Refining a minibinder against a DUF192 protein

The starting design is a 64-residue minibinder that lays its C-terminal tail along a strand of its target, a DUF192 domain-containing protein from Rhodobacterales. All structures and outcomes here are computed predictions, untested by experiment.

Target sequence: MVPPFLLLLRSKKLAVFTAVVGTAILSSFNSIAGENCDWEELIIYNGITRQATFCVELATTYSERQQGLMFREDLEINEGMIFVYDQPKPVSFWMKNTSIPLDIIFADGSGTVTKIFKNAVPFSTVSIFGGEQVQYVLEINAGLSKSLGIKVGNILQHRLIGSRN

Starting design: MLTEKEVEKIAEYLYKNGTKKEVIAFLIELISQKNFEKLYKKNKKEIKKLLKKFGLDEDIFPHN

Predicted starting complex, target first:
């Protein structure tokens, strides 16, 4: 014998569960992946899915790329830096003078992610080789590639990716 | 551990006899050295000459 109030409790549990899960999912995406950027927006795609969105500073000259995020005290969770090279080439990175823990994401000339170096250690001068055909590098806060599901094979989209200007 | 003289000799050898893959492998080894900045500063001319011959530039050296 199943009392009618047990069916009502099942319905209310389902509604509450659905609302809580829905709210938590939306809040997570809005805080990290779904936040709009009204300046240099970079989107990471997994196929047609927008996997993540960042507001990026640009490092397009040799001097800017050498500086990078050195001496920065903070980096907002939705912010990053995009490094742009004139052509695919061998590229290395390090954490010299860099206090912000970073994930370093290397991409080829099509903007395809080819390597992700997770949790780069602040102040380390150990060189990180990105590969032989790197044209774009994205630096974001450490841990975000894991938490947002950013993976090799994802596509970086930015106005400078796939452009000569 | 590489010395400044060894870097000089390897760079000269690779300039004359090396392949691009061998040069890249050497440069990766060089940037892994604890004293990389000193080794590079001492051998800058020879290394830049090697880079130019193989269509490479200083972007292989660490950025941030």
């Amino acid at each position: 014998m199943v009392p009618p109030f047990l069916l009502l409790l099942r319905s209310k549990k389902l509604a509450v569960f659905t609302a809580v899960v829905g709210t938590a999912i939306l809040s997570s995406f809005n805080s990290i992946a779904g936040e709009n950027c009204d300046w240099e927006e970079l989107i990471i795609y997994n196929g047609i899915t927008r996997q993540a969105t960042f507001c990026v500073e640009l490092a397009t000259t040799y001097s800017e790329r050498q500086q990078g995020l050195m001496f920065r005290e903070d980096l907002e969770i939705n912010e990053g830096m995009i490094f742009v090279y004139d052509q695919p080439k061998p590229v290395s990175f390090w954490m010299k003078n860099t206090s912000i823990p970073l994930d370093i994401i290397f991409a080829d000339g099509s903007g395809t992610v080819t390597k992700i170096f997770k949790n780069a250690v602040p102040f380390s001068t150990v060189s990180i080789f990105g590969g032989e055909q790197v044209q774009y590098v994205l630096e974001i806060n450490a841990g975000l590639s894991k938490s947002l599901g950013i993976k090799v094979g994802n596509i970086l989209q930015h106005r400078l990716i796939g452009s000569r200007n | 551990m590489l010395t400044e003289k060894e870097v000089e000799k390897i760079a000269e050898y690779l300039y004359k006899n090396g392949t691009k893959k061998e040069v890249i492998a050497f440069l990766i080894e060089l940037i892994s050295q604890k004293n990389f900045e000193k080794l590079y500063k001492k051998n800058k001319k020879e290394i830049k000459k090697l880079l130019k011959k193989f269509g490479l530039d200083e972007d292989i050296f660490p950025h941030n």

The binder's tail follows target S92, F93 and W94. From its second helix, I24 rests on target P90 and I28 on target F129, while E37 in its third helix pairs with target K96. Residues belong to the binder unless marked as the target's. Each variant is compared with the current lead, initially this design.

The first variant is E58I+N64Q. E58 touches target Y62, and the terminal N64 meets target R65, M70 and T98. With both changes in place, predicted binding is much weaker than for the starting design. No reliable binding mode emerges, and neither change can be blamed alone.

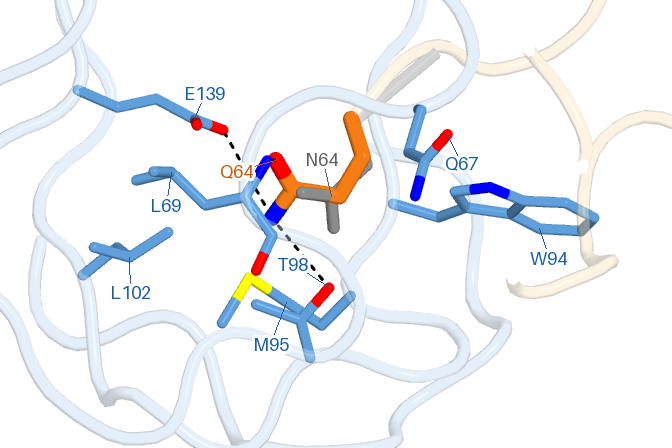
N64Q, with the old side chain gray, the new one orange, and target residues including W94, T98 and E139 blue. Here and below, any dashes link polar atoms that lie close in one sampled model; the text follows the consensus of the predictions, so the two can differ.

I24M+D59T alters the helix contact with target P90 and an aspartate that forms salt bridges with target R65 and K89. The pair is a predicted gain for binding and becomes the current lead. M24 keeps target P90 and adds target E132, while T59 hydrogen-bonds to the target backbone at P90 and S92. Methionine's reach and better strand pairing may outweigh the lost salt bridges.

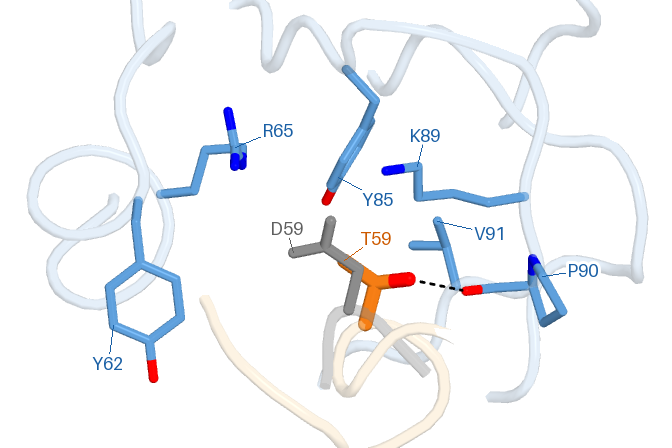
D59T near target R65, Y85, K89 and P90.

T59D+P62F restores the aspartate and replaces a proline nestled against target S92, F93, W94 and S127. After these changes, the binder is expected to bind far more loosely. It has no dependable placement. Since the starting design accommodates D59, suspicion falls on exchanging a compact, rigid proline for a bulky ring.

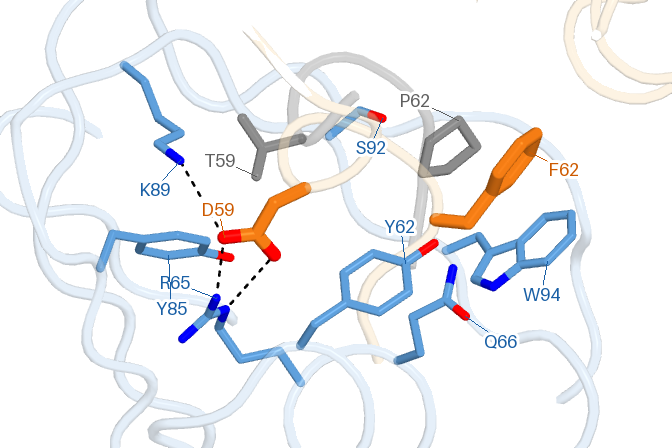
T59D+P62F with target R65, K89, S92 and W94.

T59A+H63S shortens two side chains that touch target Y85. H63 also lies against target R65, Q66 and F93 and pairs with the target backbone at S92 and W94. With these changes, modelled binding is much weaker than for the current lead. The binder's position is uncertain, plausibly because the smaller residues leave the tail poorly anchored.

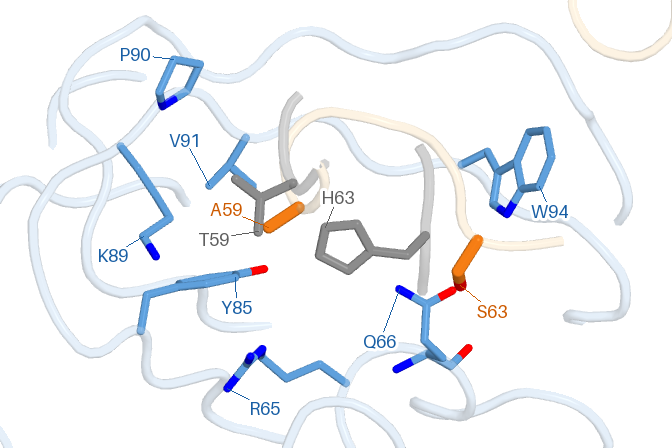
T59A+H63S overlaid on the lead's pose, with target R65, Y85 and W94.

In I31W+N64Y, aromatics replace I31, which touches target S127 and F129, and N64, now against target W94 and T98. This is a large predicted loss for binding. The binder shifts, putting W31 on target W94 and Y64 on target Y62, while M24 and I28 leave their original partners. The rings may be too large for the earlier arrangement.

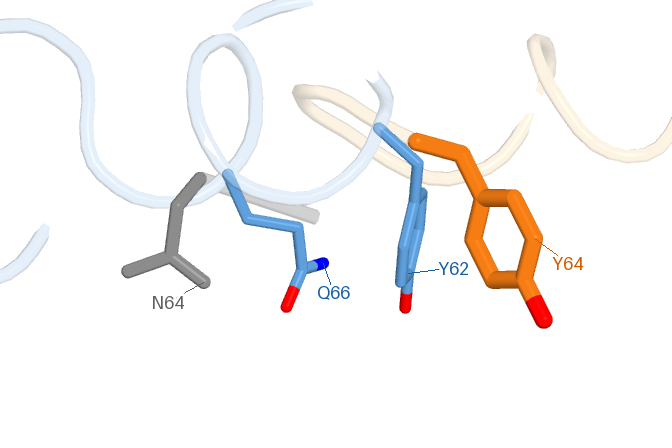
N64Y near target Y62 and Q66, with the lead overlaid on the variant's pose.

I31L+N64R revisits the same two sets of contacts. After these changes, the binder is expected to hold much more loosely. No trustworthy complex is available to explain why, though a long, positive arginine may fit poorly at the tail's end.

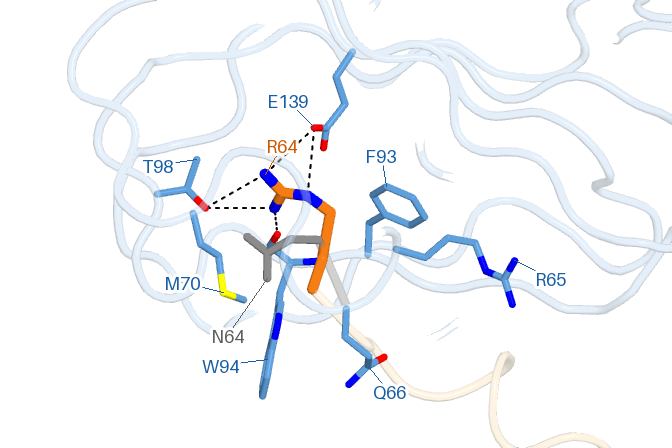
N64R among target R65, M70, T98 and E139.

I28F+D57A changes a helix residue resting on target F129 and an aspartate salt-bridged to target K89. With both in place, computed binding is far weaker than for the current lead. The binder moves, with F28 touching target S127 and F129 and A57 finding no lasting partner. Either the added bulk or the missing charge pair could be responsible.

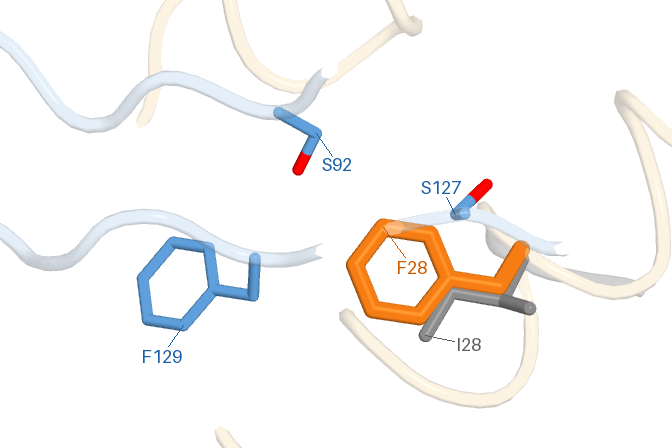
I28F near target S92, S127 and F129, with the lead overlaid on the variant's pose.

L56I+I60M combines L56, which has no consistent target contact, with I60, which touches target P90 and F129 and makes backbone hydrogen bonds to target P90 and S92. The combination is a large loss for predicted binding. The binder repositions, and neither new residue keeps hold of the target. Isoleucine's branching favors extended backbones, so I60 may help align the tail.

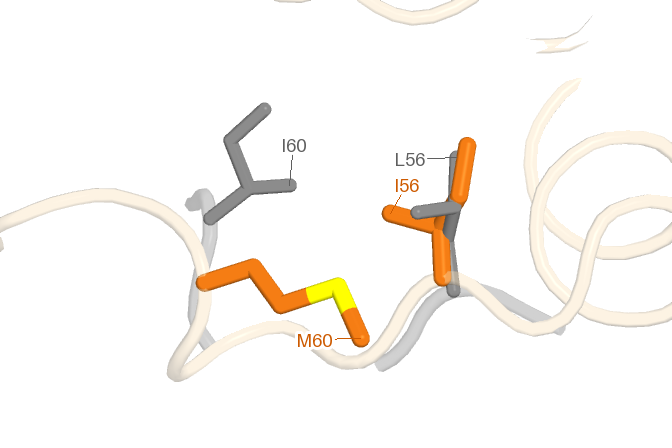
L56I+I60M, with the lead overlaid on the variant's pose and no target residue near enough to draw.

I31G+N64Q removes the side chain lying on target S127 and F129 and lengthens the amide bonded to target T98. After these changes, the binder is predicted to bind much more tightly, and this variant becomes the current lead. G31 only grazes target S127. Q64 hydrogen-bonds to target T98 and E139, fits against target G68 and M70, and pairs with the target backbone at R65 and Q66. Its extra reach probably helps, but N64Q fares badly alongside E58I, so the accompanying change matters.

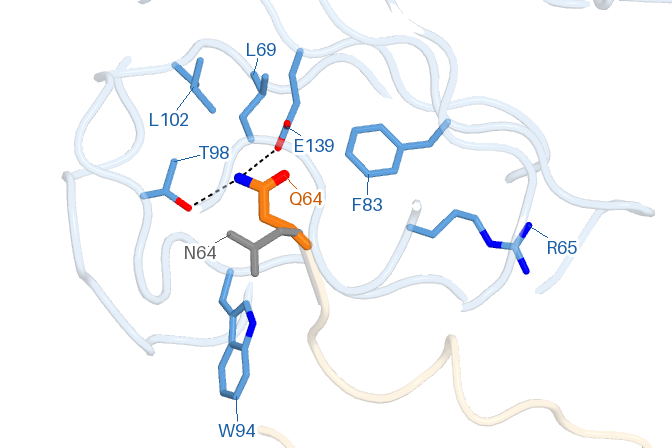
N64Q among target R65, W94, T98 and E139.

M24K+H63N replaces the methionine on target P90 and E132 and the histidine against target Y85 and F93. With these in place, predicted binding is much weaker than for the current lead. The binder cannot be placed with confidence. Asparagine may be a poor substitute for the ring, and lysine may suit the proline contact less well.

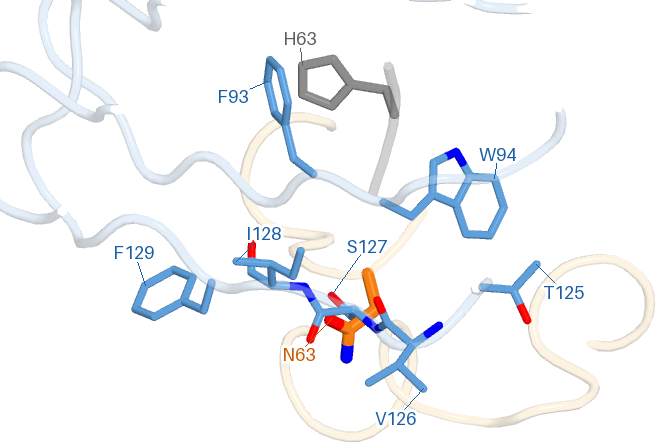
H63N overlaid on the lead's pose, near target F93, W94 and F129.

H63M+Q64L puts hydrophobic side chains where H63 hydrogen-bonds to target Y85 and Q64 to target T98 and E139. This is a large computed loss for binding. M63 contacts target Q66 and W94, while L64 merely brushes target Y62 and Q66. The site appears to need polar groups that neither replacement offers.

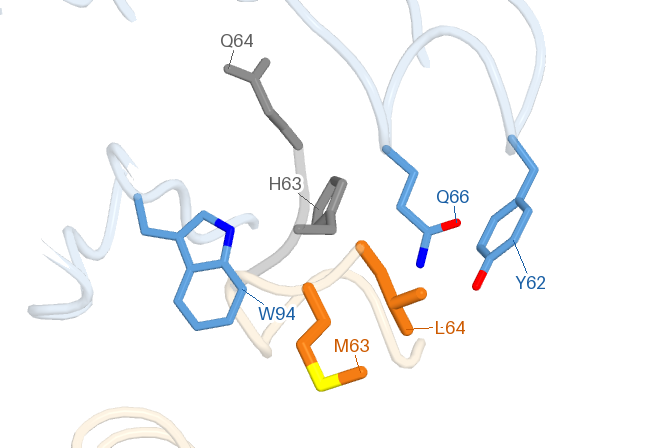
H63M+Q64L near target Y62, Q66 and W94, with the lead overlaid on the variant's pose.

T59D+Q64N reverts the threonine bonded to target P90 and the glutamine reaching target E139. Afterward, the binder is expected to bind more loosely. D59 regains salt bridges with target R65 and K89 but lacks the bond to target P90. N64 keeps target T98 but loses target G68, M70 and E139. This suggests that T59, Q64 or both contribute to the lead's advantage.

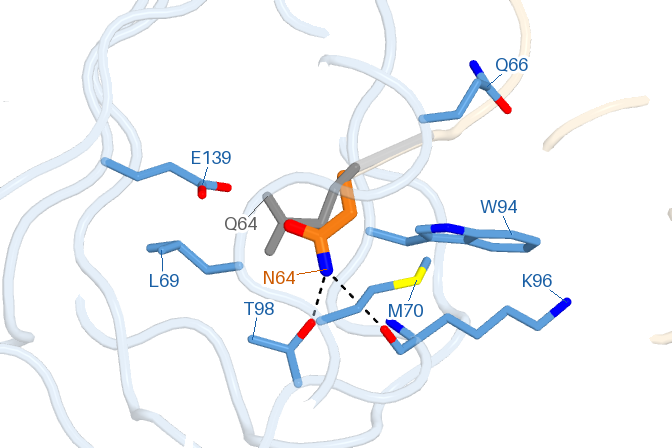
Q64N near target M70, W94, T98 and E139.

S32Q+E37W changes a serine that skims target S127 and the glutamate that lies on target W94 and pairs with target K96. With both in place, modelled binding is far weaker than for the current lead. Q32 remains peripheral, and W37 makes no stable contact. Losing the salt bridge is a likely cause.

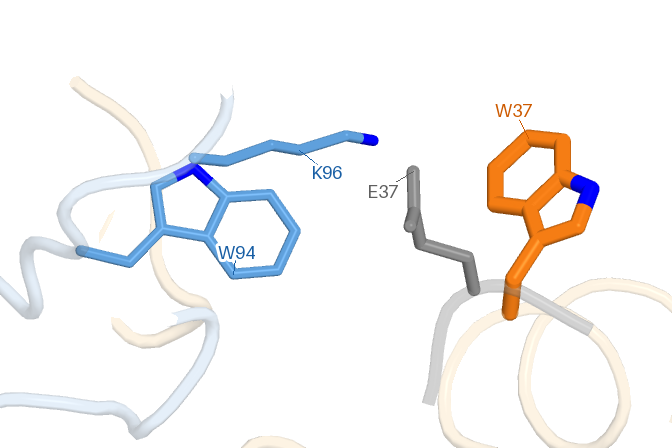
E37W beside target W94 and K96.

E58K+Q64M reverses a charge lightly touching target Y62 and replaces the amide bonded to target T98 and E139. The pair is a large predicted loss for binding. No convincing arrangement results. Methionine approximates glutamine's length without its hydrogen bonding, although the charge reversal may also matter.

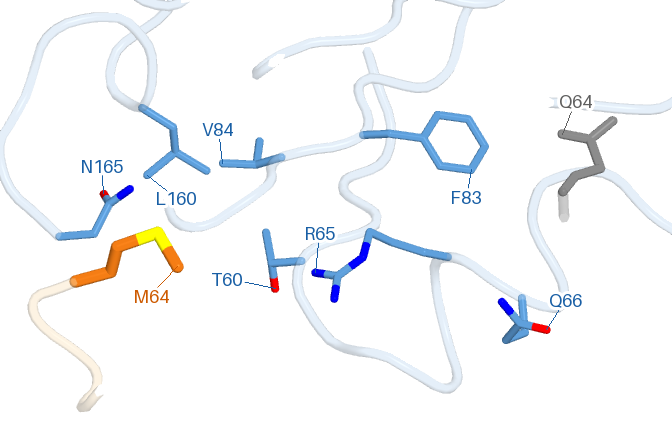
Q64M overlaid on the lead's pose, near target R65, Q66 and F83.

P62N+H63M changes two neighbors that cover target S92, F93 and W94. After these changes, the binder is predicted to bind much more loosely. Its placement is unresolved, perhaps because the tail loses both proline's rigidity and histidine's polar ring.

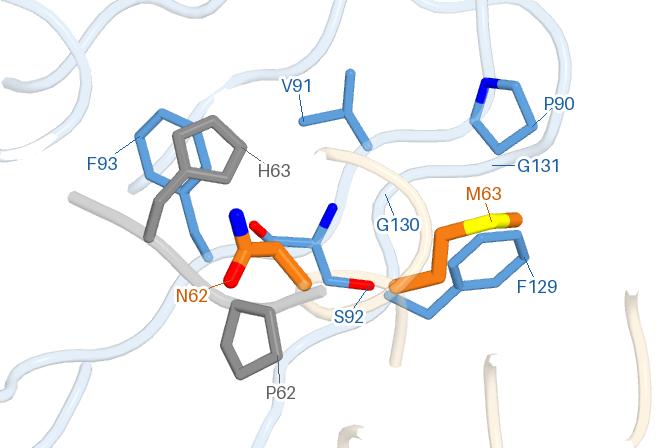
P62N+H63M overlaid on the lead's pose, near target P90, S92 and F93.

F36Y+F61L alters two phenylalanines in glancing contact with target W94 and S92, respectively. With these in place, predicted binding is weaker than for the current lead. Y36 settles against target W94 and L61 stays marginal, but Q64 loses its bonds to target Q66 and E139. The added packing may come at the expense of the tail's fit.

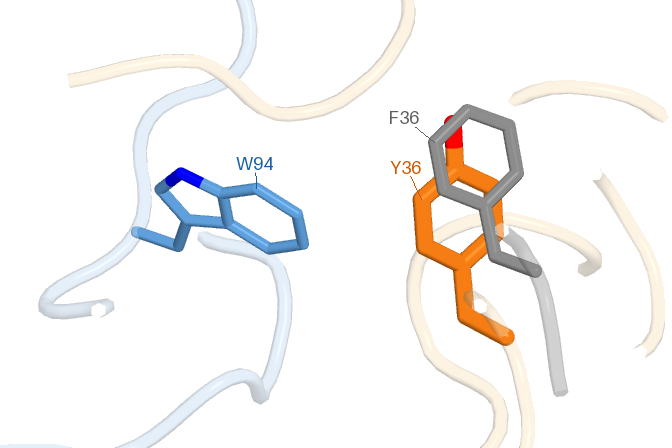
F36Y beside target W94.

The best design carries I24M+I31G+D59T+N64Q. It has a confidently modelled interface and is predicted to bind far better than the starting design.

Final design: MLTEKEVEKIAEYLYKNGTKKEVMAFLIELGSQKNFEKLYKKNKKEIKKLLKKFGLDETIFPHQ

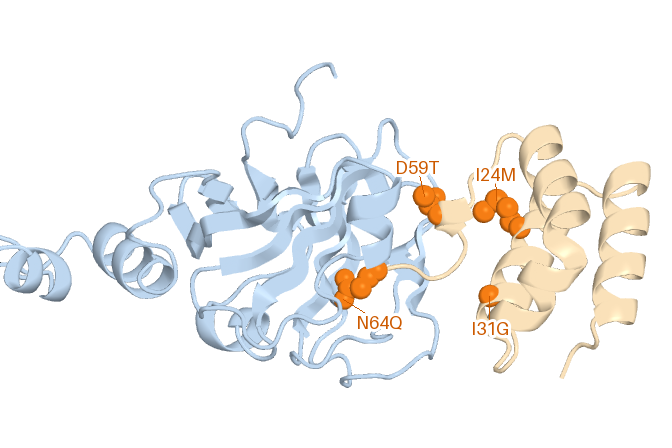
The final complex, with the target pale blue, the binder pale orange and the side chains that differ from the start as orange spheres.

For this target, the predictions favor an extended tail that hydrogen-bonds to the target backbone from P90 to W94. The preferred tail has an acidic D57 for target K89, branched T59 and I60 along the strand, a compact P62, the polar ring of H63 against target Y85 and F93, and an amide at 64 long enough to reach target E139. The helices support it with hydrophobic M24 and I28 on target P90 and F129 and an acidic E37 beside target K96. Position 31 needs no side chain, at least alongside Q64.

The predictions disfavor replacing P62 or H63, putting aromatic bulk at 28, 31 or 37, ending the tail with a hydrophobic or positive residue, and removing the acids at 37, 57 or 58. Because the changes all come in pairs, these preferences are firmer for the combinations than for any single position.